# Interface substitutions in a nanobody designed against an EthD domain protein

The surface covered by the binder is a helical stretch of the target, an EthD domain-containing protein from Diaporthales, together with an adjoining loop and strand. It mixes small and hydrophobic side chains with polar and charged ones. All structures and binding outcomes described here are computed, and none is an experimental measurement.

Target sequence: MSTTPQLLVTILYPSVEGATFDLEYYNNKHLPLVAEKWGKHGLTSYYVADLRGAPGPYSIQSTIIWEGSIETFQRAATEDGAEVHADVANFSSEKPIALVGPVVKSQI

Starting nanobody (VHH) sequence: DVQLVESGGGLVQAGGSLRLSCAASGFTEDVYISYWGRQAPGKGREWVSGISLLLDIQAYASSVKGRFTISRDNAKNTLYLQMNNLKPEDTALYYCARRTVRRGKVYTYWGQGTQVTVSS

The predicted pose of the binder on its target:
Amino acid sequence: MSTTPQLLVTILYPSVEGATFDLEYYNNKHLPLVAEKWGKHGLTSYYVADLRGAPGPYSIQSTIIWEGSIETFQRAATEDGAEVHADVANFSSEKPIALVGPVVKSQI
Amino acid sequence: DVQLVESGGGLVQAGGSLRLSCAASGFTEDVYISYWGRQAPGKGREWVSGISLLLDIQAYASSVKGRFTISRDNAKNTLYLQMNNLKPEDTALYYCARRTVRRGKVYTYWGQGTQVTVSS
């Protein structure tokens, strides 16, 4: 474990009948907005996985690597989250689900 | 014609509890962020607790974590702050706020506040 706490913040978009997701907007507009707003709070990097090629309950998964405690993420999302939250309607018909957890093991 | 009305303040002895309410009306746009702030005499405004309605995430200032709980009742369009184990330093005017987004711009609305006074 590093001396600085780390989190995985995973955002999942549901794969329900009729759902839509604009991955180009997400990658080119939304994620830069997220980085602009949360990069100063703890966001260091992120990965986006397209799950639409296989059956399952989610269409898109994003995982953010966050440097800081869970409290620092919770505060960023509530204090400095309004634009990020509002932008979801521009690319997803579905409300995302957030899973947040401290990293307990990592290996290079 | 938006309105936020706080209630539930009052005088309480140290160690006691209060539950604040914030009733909202007149909002037509989506509301993603709601929070409580406070202002003690002679001090600036202090953020106390917030909630993301989209992600269902709550956050607390370190001075109140473990003692205060933010919650909501969507059917009543009301935000709550449960305050336990109150201390004299919690004495302040408590106000709720909502953040909305309109055409890419953030607007913050807040109420007039409710006074909480904690005696030693």

Residues are numbered sequentially along each chain, without an antibody numbering scheme. In the starting model, the binder's CDR2 loop reaches from target Phe73 and Gln74 across to His85, Pro96 and Ala98. CDR1 and CDR3 meet the target around Ala82, while framework Trp47 rests on target Arg75 and Glu79, and framework Lys65 forms a salt bridge with target Glu71.

All substitutions are in the binder. Each candidate is made from, and compared with, the best design so far, called the parent.

## CDR2 and its neighbors along the helical face

Ser52Arg, in CDR2, gives a far poorer predicted binder. The parent's serine forms a hydrogen bond with target His85, whereas the arginine variant cannot be placed on the target with confidence. A long, charged side chain probably needs more room than this site offers.

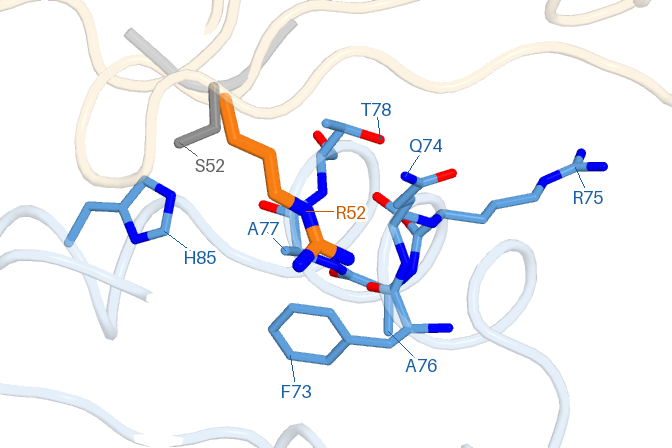
Ser52Arg is laid onto the parent's pose near target Ala77, Thr78 and His85, with the old side chain in gray, the new one in orange and target residues in blue. Here and below, any dashes link polar atoms that lie close in one sampled model; the text counts only contacts that most of the models share.

With Ser52Leu, predicted binding is greatly reduced. Leucine has no hydroxyl to offer target His85, and no reliable complex emerges. Since a neutral replacement fails as well as a charged one, added bulk or loss of the hydroxyl is a likelier cause than charge alone.

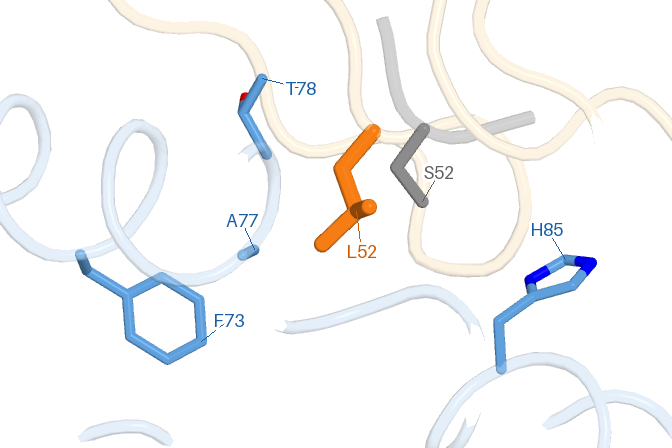
Ser52Leu is shown with target Phe73, Ala77, Thr78 and His85.

Gly50Asn, also in CDR2, is strongly disfavored by the calculation. Gly50 only grazes target Thr78, yet the candidate has no dependable binding orientation. Glycine lacks a side chain, so its value may lie in letting the helix come close.

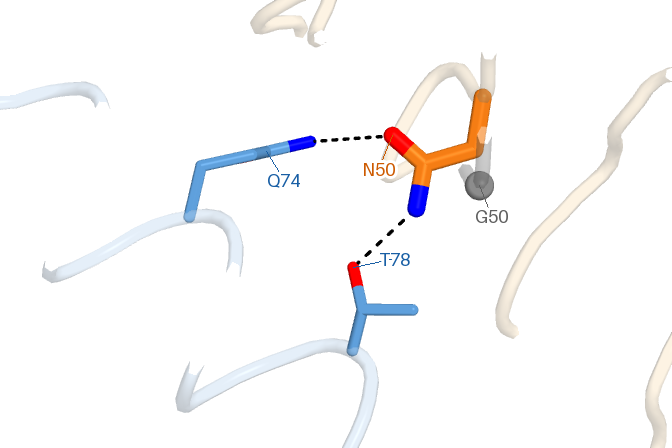
Gly50Asn appears beside target Gln74 and Thr78.

Ile33Leu/Ile57Leu, spanning CDR1 and CDR2, underperforms by a wide margin in silico. In the parent, Ile33 lies against target Thr78, Ala82 and His85, and Ile57 against target Phe73 and Gln74. The candidate's placement is uncertain. Leucine matches isoleucine in size but branches farther from the backbone, suggesting that shape matters at one or both sites.

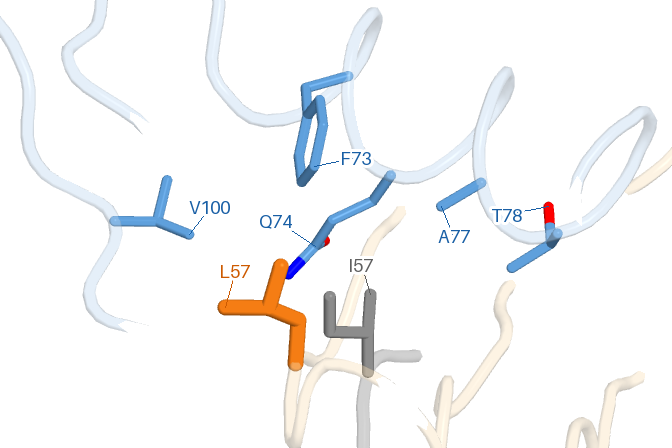
Ile57Leu is shown among target Phe73, Gln74, Ala77 and Thr78.

The CDR2 substitution Ala59Tyr sharply reduces predicted binding. The alanine methyl group nestles against target Gln74, Arg75 and Thr78, and with tyrosine the model settles on no convincing arrangement. The aromatic ring is presumably too large to lie this close to the helix.

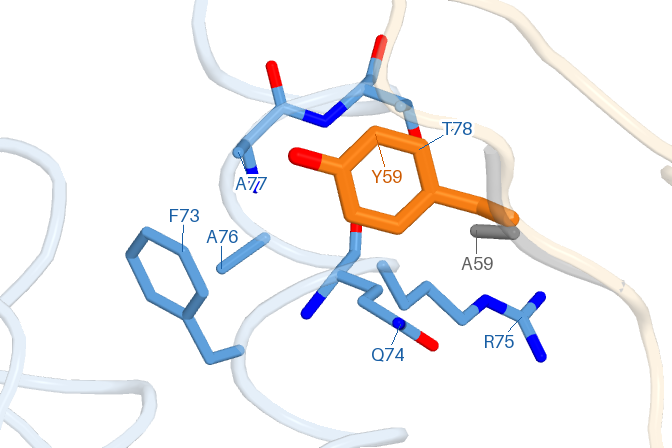
Ala59Tyr is overlaid on the parent's pose near target Gln74, Arg75 and Thr78.

Leu55Ser, in CDR2, is a much poorer predicted binder. Leu55 contacts target His85 and Ala98, bridging helix and strand, while the serine variant has no trustworthy pose. A short, polar side chain would likely leave this junction uncovered.

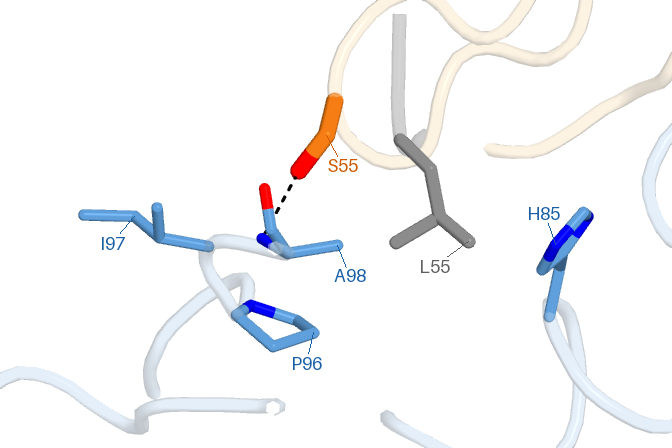
Leu55Ser is drawn with target His85, Pro96, Ile97 and Ala98.

## The CDR loops around target Thr78 and Ala82

Tyr32Asp, in CDR1, leaves predicted binding essentially unchanged. Neither residue holds a steady contact with the target, which may explain why so different a side chain is tolerated. Binder Ile57 gains a contact with target Thr78 without evident benefit, and the parent is retained.

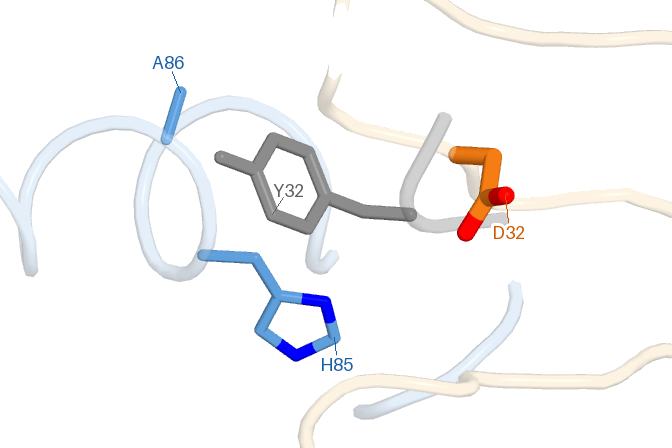
Tyr32Asp is shown near target His85 and Ala86.

Gly50Ala/Arg99Leu, in CDR2 and CDR3, is heavily disfavored by the calculation. In the parent, Gly50 brushes target Thr78, and Arg99 makes marginal contact with target Glu79 and Ala82. The candidate cannot be positioned reliably. Even a methyl group might crowd binder position 50, but the effects of the two substitutions cannot be separated.

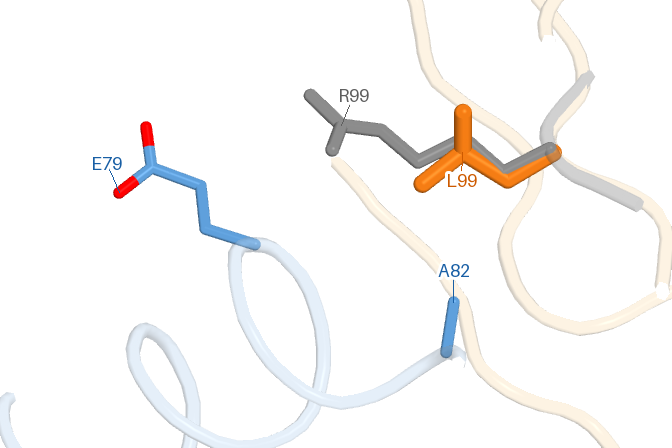
Arg99Leu is laid onto the parent's pose beside target Glu79 and Ala82.

Gly50Tyr greatly underperforms the parent in silico. A large ring replaces the glycine next to target Thr78, and the modelled complex is no longer well defined. Together with the asparagine result, this points to a lack of space.

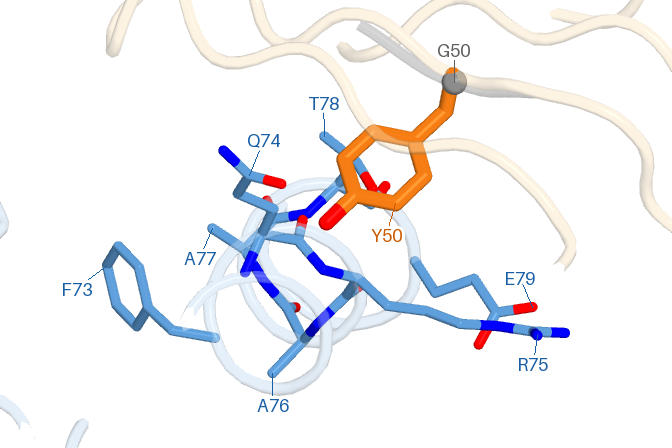
Gly50Tyr is superimposed on the parent's pose alongside target residues Phe73 to Glu79.

For Leu55Gly/Gly104Asn, in CDR2 and CDR3, predicted binding is greatly reduced. The side chain that met target His85 and Ala98 is removed, and no credible pose remains. Binder Gly104 has no persistent target contact in the parent. The earlier serine result makes position 55 the likelier cause, although this pair does not isolate it.

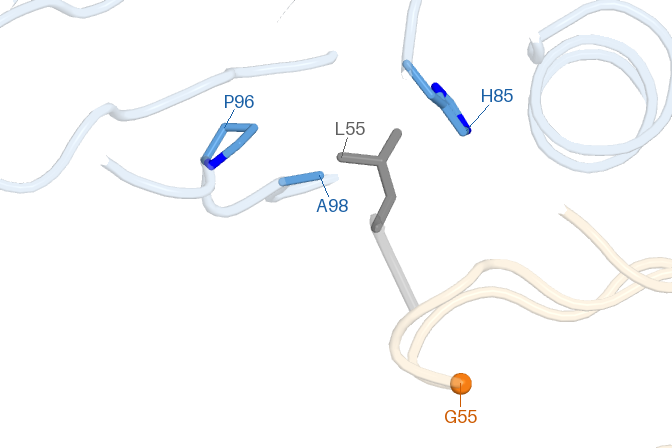
Leu55Gly is placed on the parent's pose with target His85, Pro96 and Ala98.

Arg99Glu, in CDR3, is a better predicted binder and becomes the parent. Arginine skims target Glu79 and Ala82, whereas glutamate keeps only a faint contact with Ala82. These contacts do not explain the gain, and simple charge pairing would not anticipate an advantage for an acid near target Glu79.

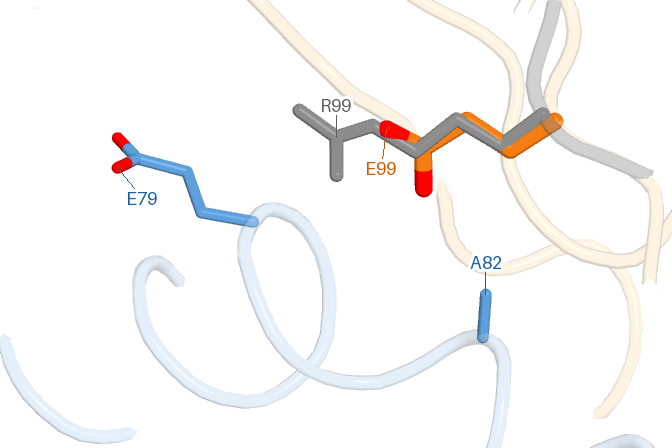
Arg99Glu is shown with target Glu79 and Ala82.

## The flanks of CDR2 near target Gln74

Gln58Thr, made on the Glu99 parent, performs about equally in silico and is not carried forward. Both side chains make only glancing contact with target Gln74, so shortening this polar residue appears to cost little.

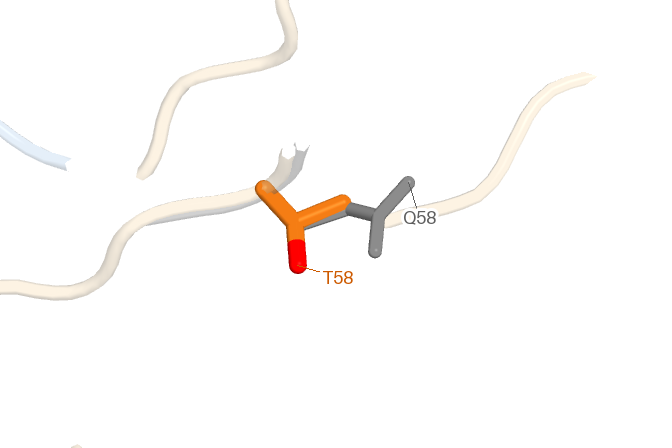
Gln58Thr is shown with no target residue close enough to be drawn.

Gly50Asn, now in the presence of Glu99, gives a far poorer predicted binder. As before, a light contact with target Thr78 gives way to an uncertain pose. The CDR3 substitution evidently does not relieve the apparent crowding.

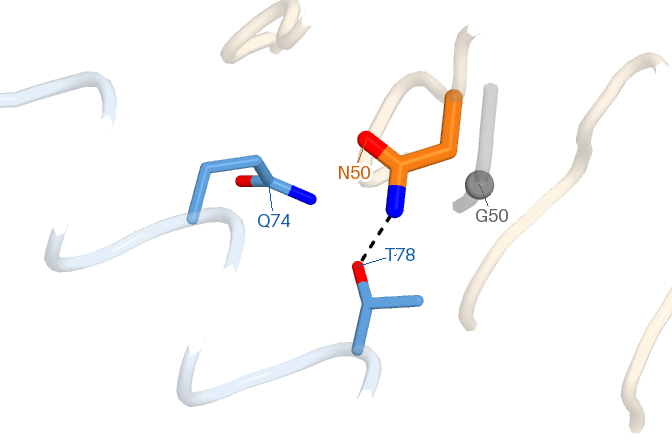
Gly50Asn is drawn next to target Gln74 and Thr78.

Ile51Glu/Gly104Asn, in CDR2 and CDR3, leaves predicted binding about the same, and the parent stays. Before and after, binder position 51 just reaches target Thr78, and position 104 just reaches target Glu83. Tolerance of Asn104 here supports the inference that losing Leu55 drives the Leu55Gly/Gly104Asn result.

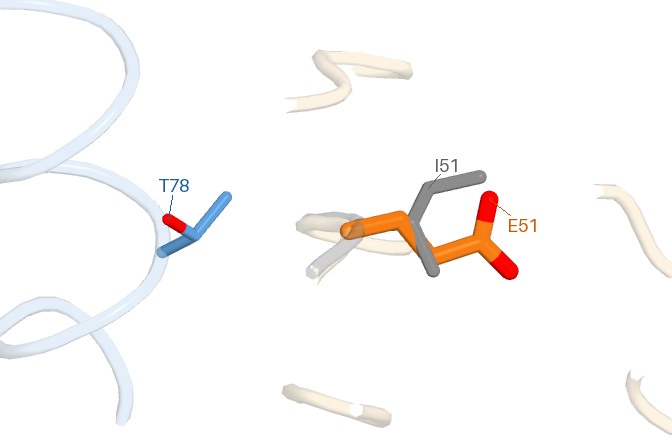
Ile51Glu appears with target Thr78.

Ile57Thr is disfavored by the calculation. Isoleucine sits against target Phe73 and Gln74, while threonine makes only tenuous contact with target Gln74, Ala77 and Thr78. Threonine keeps the branched shape but is shorter and more polar, so lost hydrophobic packing against the phenylalanine is a plausible cause.

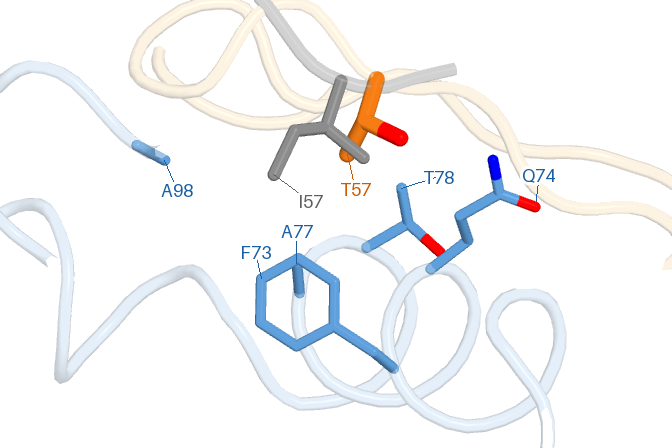
Ile57Thr is shown with target Phe73, Gln74, Ala77 and Thr78.

## CDR3, the helical face and the adjoining strands

Arg102Pro, in CDR3, improves predicted binding and joins Glu99 in the parent. Neither residue contacts the target steadily, but packing shifts elsewhere. Binder Glu99 settles against target Ala82, binder Val106 loses its contact with that alanine, and binder Ile33 loses target His85. Proline restricts the backbone and may act indirectly by shaping the loop, though removal of the positive charge could also contribute.

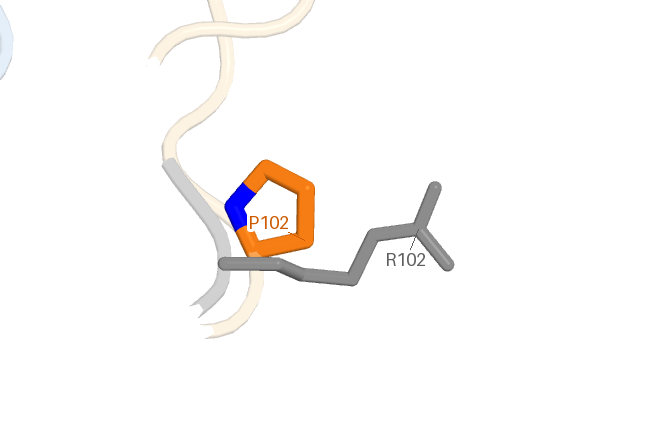
Arg102Pro is shown without target residues, as none lies near enough to draw.

Ala59Leu underperforms the new parent severely in silico. The alanine fits against target Gln74, Arg75 and Thr78, but the leucine variant yields no reliable complex. Both aliphatic and aromatic replacements fare badly here, consistent with a limit on size.

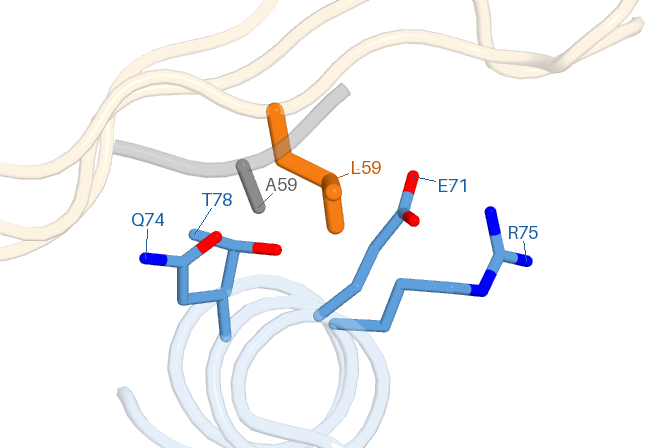
Ala59Leu is drawn with target Glu71, Gln74, Arg75 and Thr78.

Leu53Tyr/Leu55Phe, both in CDR2, is favored by the calculation and becomes the parent. Leu55 in the preceding parent rests on target His85, whereas Phe55 lies against target Ile11, Pro96, Ile97 and Ala98, a nonpolar patch suited to a broad ring. Binder position 53 stays peripheral, grazing target Lys95 as leucine and also His85 as tyrosine.

Nearby, binder Ser52 trades its hydrogen bond with target His85 for one to the backbone of target Ala77, and now presses against Ala77 and Thr78. Binder Trp47 and Leu54 lose their packing with target Glu79 and Lys95, respectively. The contacts suggest a larger role for Phe55 than for Tyr53, but neither is tested alone, so the gain belongs to the pair.

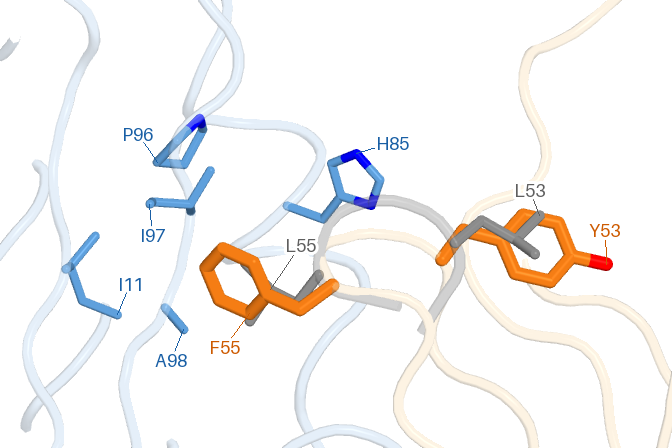
Leu53Tyr/Leu55Phe is shown with target Ile11, His85, Pro96, Ile97 and Ala98.

Phe55Gly is a far poorer predicted binder and is not retained. Without the ring that covers target Ile11, Pro96, Ile97 and Ala98, the nanobody has no well-supported placement. This agrees with the earlier serine and glycine variants in suggesting a need for hydrophobic bulk.

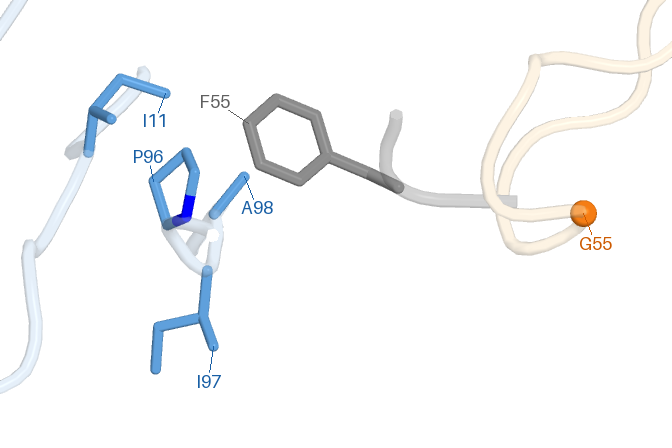
Phe55Gly is laid onto the parent's pose near target Ile11, Pro96, Ile97 and Ala98.

## The interface as a whole

The best design overall carries Leu53Tyr/Leu55Phe/Arg99Glu/Arg102Pro. It is a far better predicted binder than the starting nanobody, and its interface is modelled with confidence.

Final sequence: DVQLVESGGGLVQAGGSLRLSCAASGFTEDVYISYWGRQAPGKGREWVSGISYLFDIQAYASSVKGRFTISRDNAKNTLYLQMNNLKPEDTALYYCARETVPRGKVYTYWGQGTQVTVSS

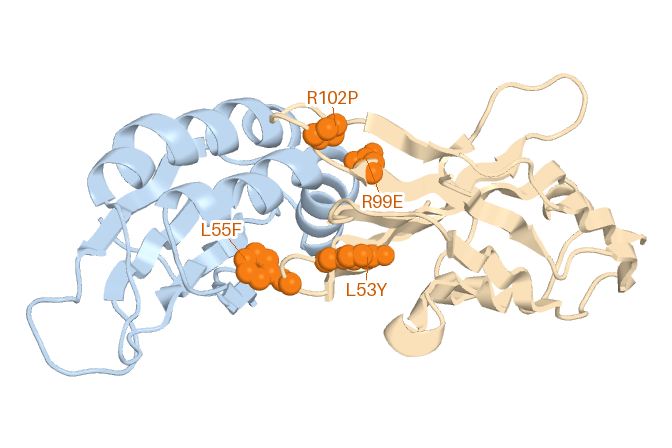
The whole final complex is shown with the target in pale blue, the binder in pale orange and the side chains that differ from the start as orange spheres.

The predictions favor a binder whose CDR2 is small where it meets the helix and bulky where it reaches the strands. Gly50, Ser52 and Ala59 lie close to target Thr78, with the serine supplying a hydrogen bond. Ile57 provides hydrophobic packing against target Phe73. Binder position 55 calls for a large nonpolar side chain, and phenylalanine, introduced together with Tyr53, covers the patch around target Ile11 and Pro96. In CDR3, Glu99 and Pro102 are preferred to arginine, for reasons the direct contacts leave open.

Other binder residues complete the modelled interface. Ile33 and Val101 contact target Ala82, while Leu54 and Val106 form backbone hydrogen bonds with target His85 and Glu83, respectively. Framework Trp47 meets target Arg75, and Lys65 pairs with target Glu71. None of these binder residues is varied alone, so their requirements are less certain. Binder Tyr32 lies against target Ala82, His85 and Ala86 in the final model, so its earlier tolerance of aspartate may no longer hold.

The calculations tolerate the changes tried at the peripheral binder positions 51, 58 and 104. They argue against enlarging positions 50, 52 or 59, making position 57 shorter and polar, exchanging both Ile33 and Ile57 for leucine, or stripping the hydrophobic side chain from position 55.